Engineer: A tryptophan on a strand stands out at this site on our target, a HicB family protein from Synergistota.

Target: MEKEYVYPAVLAFGYDEGRLWAANFVGLSGCWVEGEDREDVIKRAPEVLKEYLKCCIEAEWPIPGPPKADDLEAADVGEVIIVKCRI

Starting minibinder, 87 residues: SERERAVRNMAKGIIMTALMIKDEELLEELLRPDIEQIVEMKSEEGQAAILKRIFERFERHPDKSEELSDLVSRLFEEAIEEKRRRQ

In silico complex, binder last:
């Protein structure tokens, strides 16, 4: 039976003074996506999340819960997108 | 190799989080598990490679470099001490 996973990602442009957009799943070590086009990064984020979580499941690695949206808002982290995938 | 890619992805994820999150409390909360994961690696060479990539990248951001390097160093020292206490 498939399960739905929902995680926030911080979306930013030029976080390191470069010319790339990035969506970073804060709290999921090594789960991020970069690209030159904002909408393309957003479009690819669900598959990147899905592949990351599938690897965790296959390796029996604990999957951290998502950071709370309220905590991210209170910290003024910038633009946050909510990303969903089904496994 | 897949291990080398995982090391680069982990280092980059930590760098992204450190450059994207301004709130110090949230940043520490998000980075601590990542740093603990580094400490649990069996390969000291892998640990060193990740940290080297992180610190070298921070040097490219002189306004933030000392603060971020100090935070990562402190979290690493704390994780090392906690690991020793468990053993």
């Amino acid at each position: 039976m498939e399960k739905e996973y929902v995680y926030p990602a911080v979306l930013a442009f030029g976080y390191d003074e470069g010319r790339l957009w990035a969506a970073n799943f804060v709290g999921l070590s090594g789960c991020w996506v970069e690209g030159e086009d904002r909408e393309d990064v957003i479009k690819r984020a669900p598959e990147v999340l899905k592949e990351y979580l599938k690897c965790c499941i296959e390796a029996e690695w604990p999957i951290p819960g998502p950071p709370k949206a309220d905590d991210l808002e209170a910290a003024d982290v910038g633009e946050v997108i909510i990303v969903k995938c089904r496994i | 190799s897949e291990r080398e890619r995982a090391v680069r992805n982990m280092a980059k994820g930590i760098i992204m989080t450190a450059l994207m999150i301004k709130d110090e409390e949230l940043l520490e909360e998000l980075l601590r598990p990542d740093i603990e994961q580094i400490v649990e690696m069996k390969s000291e060479e892998g640990q060193a490679a990740i940290l080297k990539r992180i610190f070298e990248r921070f040097e490219r951001h002189p306004d933030k470099s000392e603060e971020l390097s100090d935070l990562v160093s402190r979290l690493f020292e704390e994780a090392i001490e906690e690991k020793r206490r468990r053993q």

Analyst: That is target Trp32, which meets the binder's first helix. All structures and binding outcomes here are computed estimates, not measurements.

Engineer: Binder Asn9, in helix 1, makes a backbone hydrogen bond to that tryptophan; Arg57, in helix 3, pairs with target Asp16. Is binding better after p.Asn9Ala and p.Arg57Glu?

Analyst: No, it's predicted to be far worse. Ala9 keeps the bond, but the salt bridge disappears, and Glu57 may repel the aspartate.

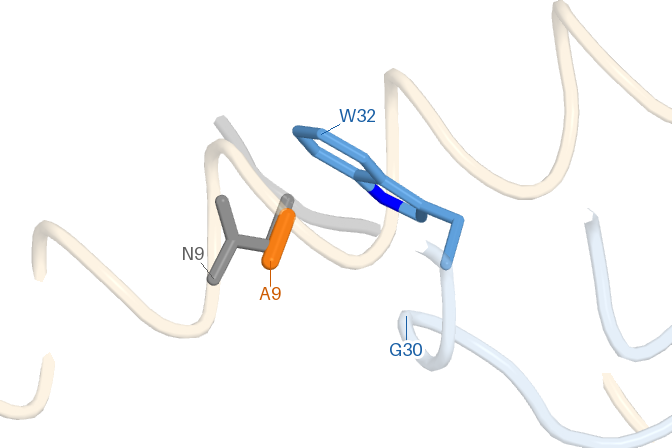
Mutation p.Asn9Ala near target Gly30 and Trp32, with the old side chain gray, the new orange and target residues blue. Here and below, any dashes link polar atoms that lie close in one sampled model; the text counts only contacts that most of the models share.

Engineer: Neighboring Met10 grazes target Gly30. Does p.Asn9Arg with p.Met10Arg hurt binding?

Analyst: No, it's predicted to help, and this becomes the working design. Arg9 lies against target Trp32 and hydrogen-bonds to the Gly30 and Trp32 backbone; Arg10 bonds to target Ser29. Long hydrogen-bond donors seem to suit this edge, though either could deserve the credit.

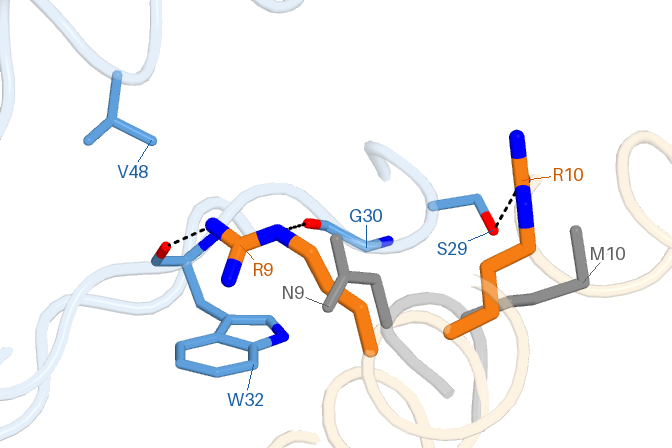
Mutations p.Asn9Arg and p.Met10Arg near target Ser29, Gly30 and Trp32.

Engineer: Met20, in helix 1, touches target Val10, Tyr15 and Asn24; loop residue Lys42 has no lasting contact. Do p.Met20Gln and p.Lys42Met reduce affinity?

Analyst: Yes, predicted affinity falls sharply, with no reliable placement. Glutamine may be too polar for that largely hydrophobic patch.

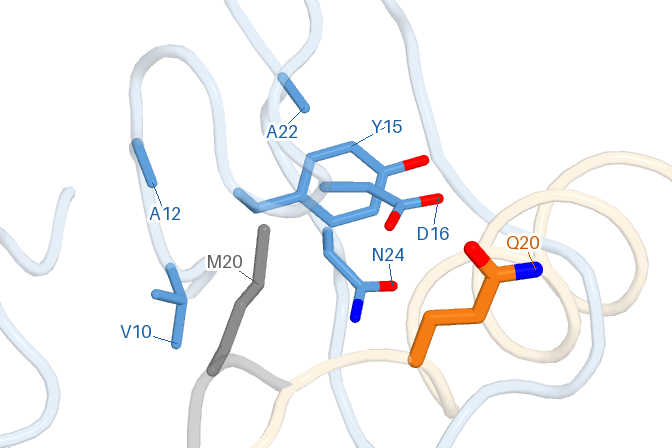
Mutation p.Met20Gln overlaid on the earlier pose, near target Val10, Tyr15 and Asn24.

Engineer: Met16, in helix 1, contacts target Tyr15, Asn24, Trp32 and Glu34; loop residue His61 brushes target Asp16. Verdict on p.Arg9Leu, p.Met16Phe and p.His61Asn?

Analyst: Very detrimental, as modelled, and the pose is uncertain. Leucine can't supply arginine's side-chain hydrogen bonds, and phenylalanine may crowd the strands.

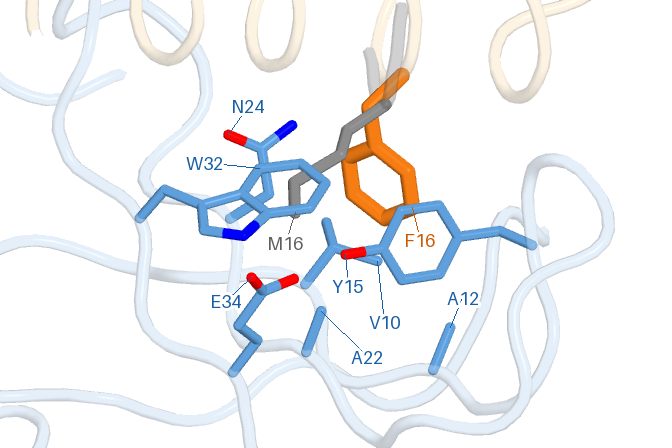
Mutation p.Met16Phe near target Tyr15, Asn24 and Trp32.

Engineer: Gly13, in helix 1, just reaches target Asn24 and Trp32; Met41, in helix 2, rests on target Trp61. Is binding better after p.Arg9Ala, p.Gly13Val and p.Met41Phe?

Analyst: Far worse, by prediction, without a dependable pose. Arg9's side chain is gone, and valine may not fit where glycine lets the helix sit close.

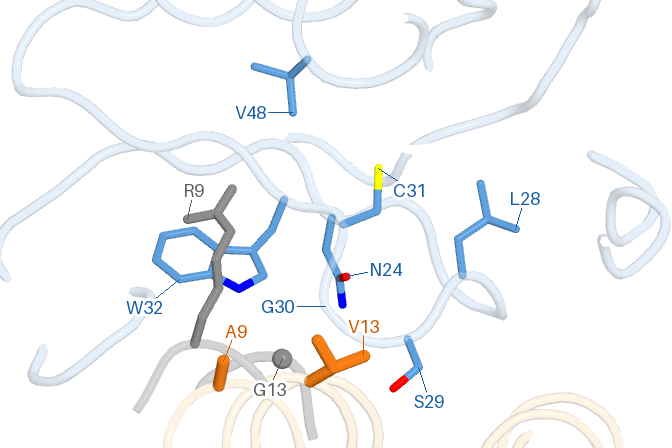
Mutations p.Gly13Val and p.Arg9Ala near target Asn24, Gly30 and Trp32.

Engineer: Ile38, in helix 2, skims target Ser29. Does combining p.Gly13Asp, p.Met16Arg and p.Ile38Ser hurt?

Analyst: Yes, predicted binding suffers badly, and placement is unclear. Burying two new charges against the strands could be costly.

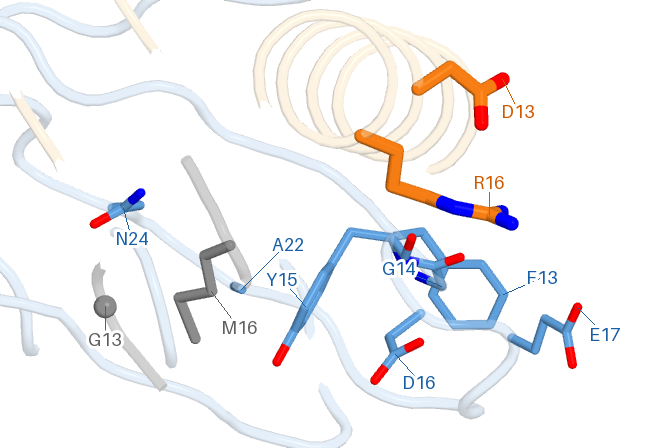
Mutations p.Met16Arg and p.Gly13Asp overlaid on the earlier pose, near target Tyr15, Ala22 and Asn24.

Engineer: Loop residue Ile21 touches target Val77; Leu30, in helix 2, touches target Val26 and Pro67. Do p.Met16Arg, p.Ile21Val and p.Leu30Tyr reduce affinity?

Analyst: Yes, greatly, in the prediction. Arg16 pairs with target Glu34 and Tyr30 adds target Leu72, but Val21 hardly reaches Val77, and binder Thr17 loses its bond to target Asn24. A new salt bridge apparently can't offset disturbed packing.

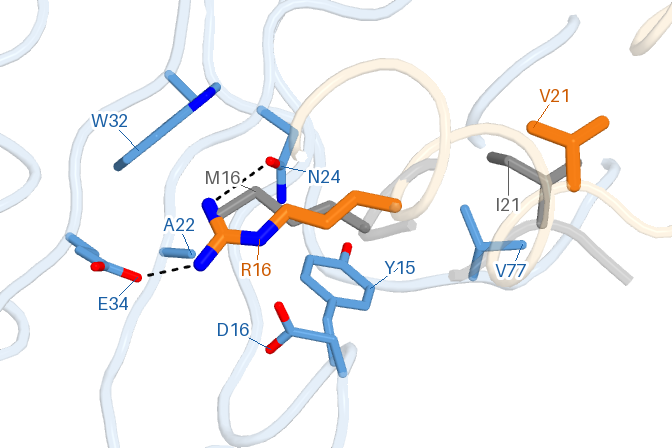
Mutations p.Met16Arg and p.Ile21Val near target Trp32, Glu34 and Val77.

Engineer: Verdict on p.Met16Leu and p.Met20Gln, replacing both methionines facing the strands?

Analyst: Detrimental, computationally. Leu16 retains target Asn24 and Trp32 but loses Tyr15 and Glu34. Gln20 hydrogen-bonds to target Asn24, perhaps too little compensation for burying an amide.

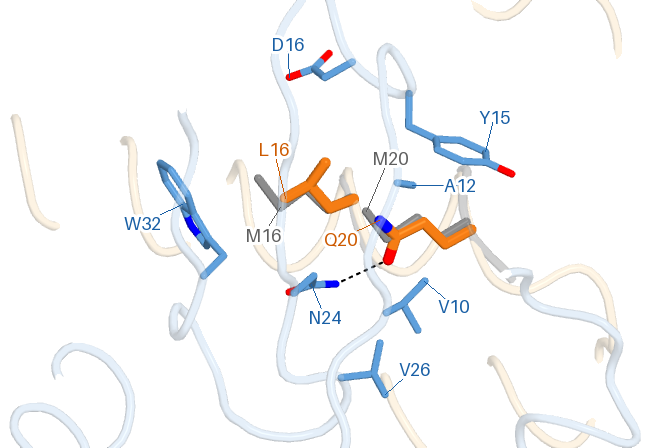
Mutations p.Met20Gln and p.Met16Leu near target Val10, Asn24 and Trp32.

Engineer: Pro33, in helix 2, and Leu51, in helix 3, make no persistent contact. Is binding better after p.Met16Leu, p.Pro33Ala and p.Leu51Lys?

Analyst: Better, the predictions say, so all three join the working design. Leu16 and Met20 now reach target Ala22, and binder Lys12 pairs with target Asp16. Ala33 grazes target Gly27 and may steady its helix; Lys51 stays off the interface. No mutation is isolated, but the comparison suggests Gln20 was the previous variant's problem.

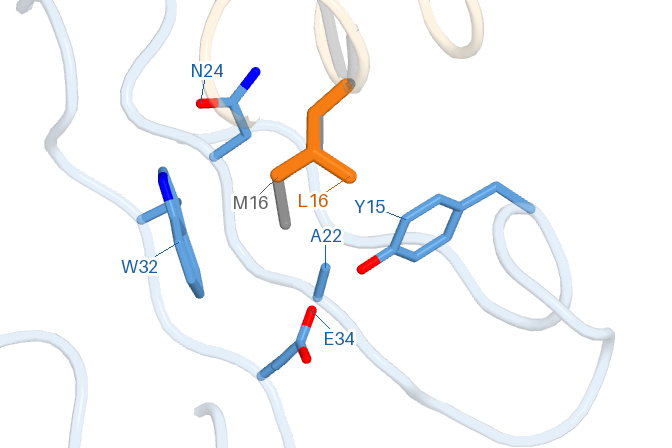
Mutation p.Met16Leu near target Ala22, Asn24 and Trp32.

Engineer: Leu19, in helix 1, leans on target Tyr15. Does changing it and the Ile21 and Leu30 contacts, through p.Leu19Phe, p.Ile21Ser and p.Leu30Ala, hurt?

Analyst: Yes, heavily, as modelled. All three make only glancing contact. Serine and alanine are probably too short to cover target Val77 and Val26.

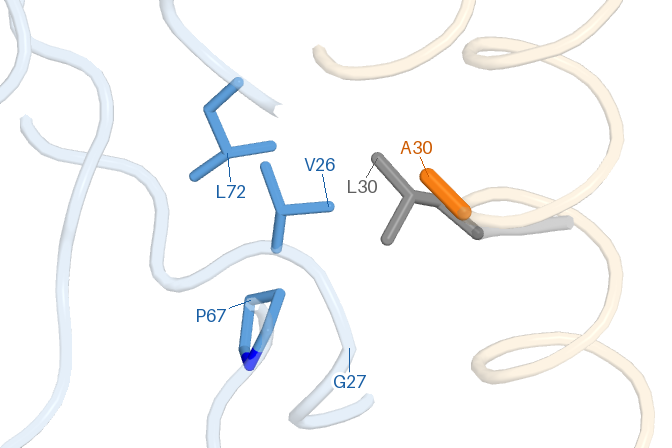
Mutation p.Leu30Ala near target Val26 and Pro67.

Engineer: Arg10 bonds to target Ser29, and Leu16 sits against target Trp32. Do p.Arg10Leu and p.Leu16Glu reduce affinity?

Analyst: Yes, expected affinity drops steeply, with no trustworthy pose. Leucine can't replace those bonds, and glutamate may be unwelcome near target Glu34.

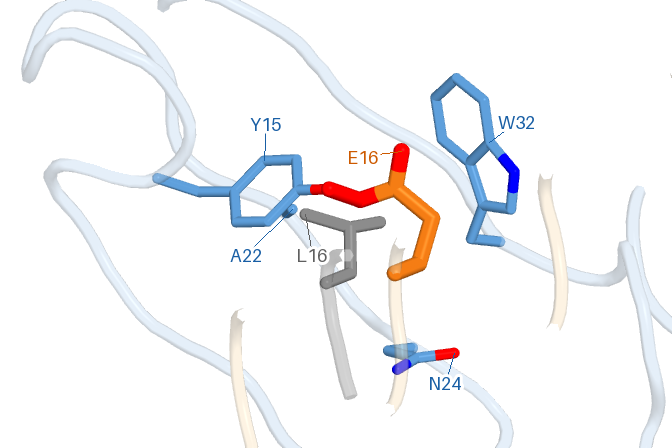
Mutation p.Leu16Glu near target Ala22, Asn24 and Trp32.

Engineer: Verdict on p.Ile21Leu and p.Leu30Ile, at those same hydrophobic contacts?

Analyst: Detrimental, in the model. Leu21 keeps target Val77, but Ile30 loses target Pro67, and binder Gln37 loses its bond to the target Ser29 backbone. Branching seems to matter even at equal size.

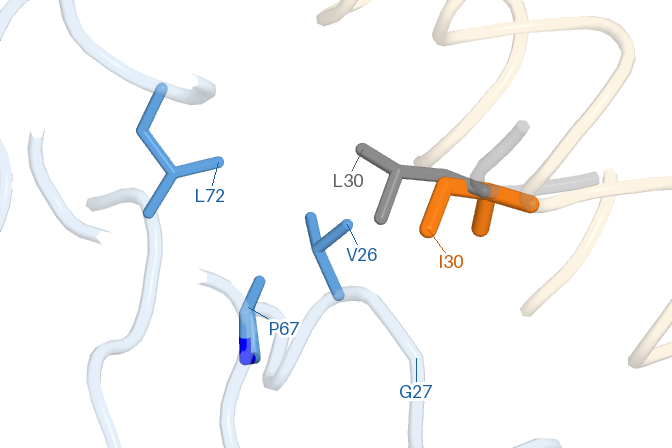
Mutation p.Leu30Ile near target Val26 and Pro67.

Engineer: Asp34, in helix 2, hydrogen-bonds to target Ser29. Is binding better after p.Ile21Leu, p.Asp34Gly and p.Ile38Gln?

Analyst: No, it's predicted to be much worse, and the arrangement is unresolved. Glycine removes that bonding side chain and may loosen the helix.

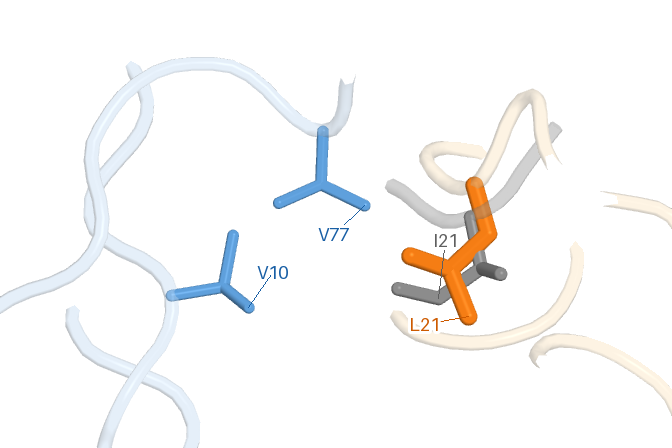
Mutation p.Ile21Leu overlaid on the earlier pose, near target Val10 and Val77.

Engineer: Lys12, in helix 1, bridges target Asp16 and Glu34 and touches Trp32. Does p.Lys12Arg with p.Asp34Ala hurt?

Analyst: Yes, predicted binding is far poorer. Arg12 keeps both salt bridges and adds target Tyr15 and Asn24, but Ala34 loses the bond to target Ser29 and the binder shifts. That lost anchor may outweigh the gains.

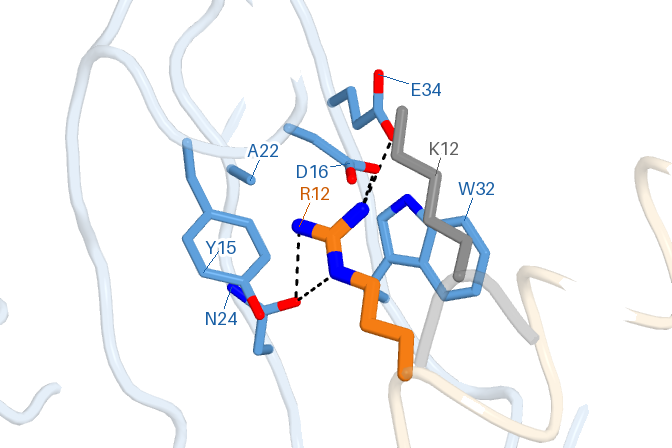
Mutation p.Lys12Arg near target Asp16, Trp32 and Glu34.

Engineer: Gln37, in helix 2, bonds to target Tyr52 and the Gly27 and Ser29 backbone. Do p.Ala33Glu, p.Gln37Tyr and p.Ile38Arg reduce affinity?

Analyst: Yes, computed affinity is much lower, with no convincing placement. Tyrosine probably can't reproduce the amide's network, and three larger side chains may crowd the loop.

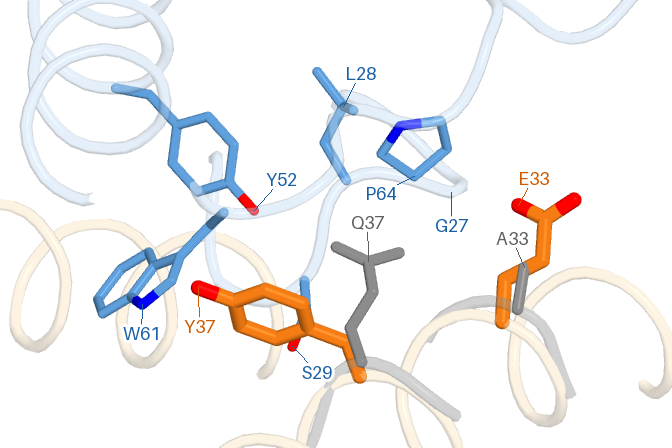
Mutations p.Gln37Tyr and p.Ala33Glu overlaid on the earlier pose, near target Gly27, Ser29 and Tyr52.

Engineer: Met20 now covers target Val10, Ala22 and Asn24. Verdict on p.Leu16Ala, p.Met20Tyr and p.Asp34Glu?

Analyst: Strongly detrimental, by prediction. Ala16 and Tyr20 pack only against target Tyr15, while Glu34 bonds to the target Gly27 backbone instead of Ser29. Leaving the strands uncovered probably contributes.

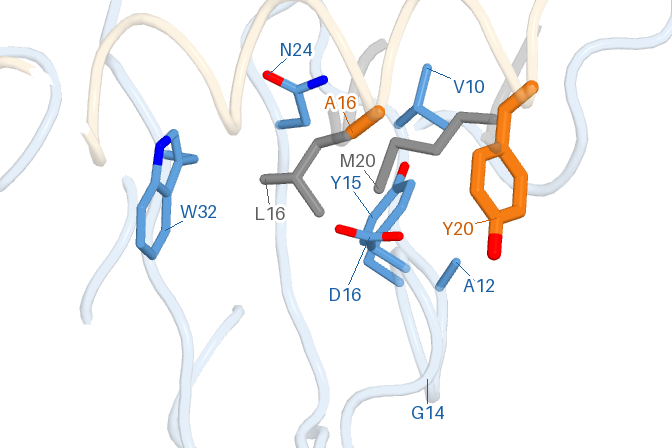
Mutations p.Met20Tyr and p.Leu16Ala near target Val10, Tyr15 and Trp32.

Engineer: Which design comes out best?

Analyst: The one carrying p.Asn9Arg, p.Met10Arg, p.Met16Leu, p.Pro33Ala and p.Leu51Lys. Its modelled interface is confident, and its predicted binding is far better than the start's.

Final sequence: SERERAVRRRAKGIILTALMIKDEELLEELLRADIEQIVEMKSEEGQAAIKKRIFERFERHPDKSEELSDLVSRLFEEAIEEKRRRQ

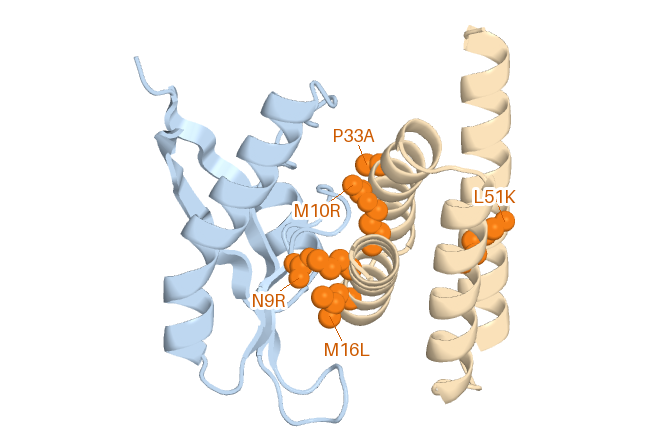
The final complex, with the target pale blue, the binder pale orange and mutated side chains as orange spheres.

Engineer: What does this target want from a binder?

Analyst: Mutations came in groups, so individual preferences are inferred. The predictions favor nonaromatic hydrophobic side chains, Leu16 and Met20, over the target's strands, with Gly13 leaving room. Binder Leu19, Ile21 and Leu30 cover target Tyr15, Val77 and Val26, respectively.

Around that core, they favor arginines at binder positions 9 and 10, plus Asp34 and Gln37, hydrogen-bonding along the target stretch from Gly27 to Trp32. Binder Lys12 and Arg57 supply positive charge for target Asp16. They disfavor charge or aromatic bulk at binder position 16, glutamine or tyrosine at 20, shrinking the hydrophobic contacts, and giving up the bonds to target Ser29.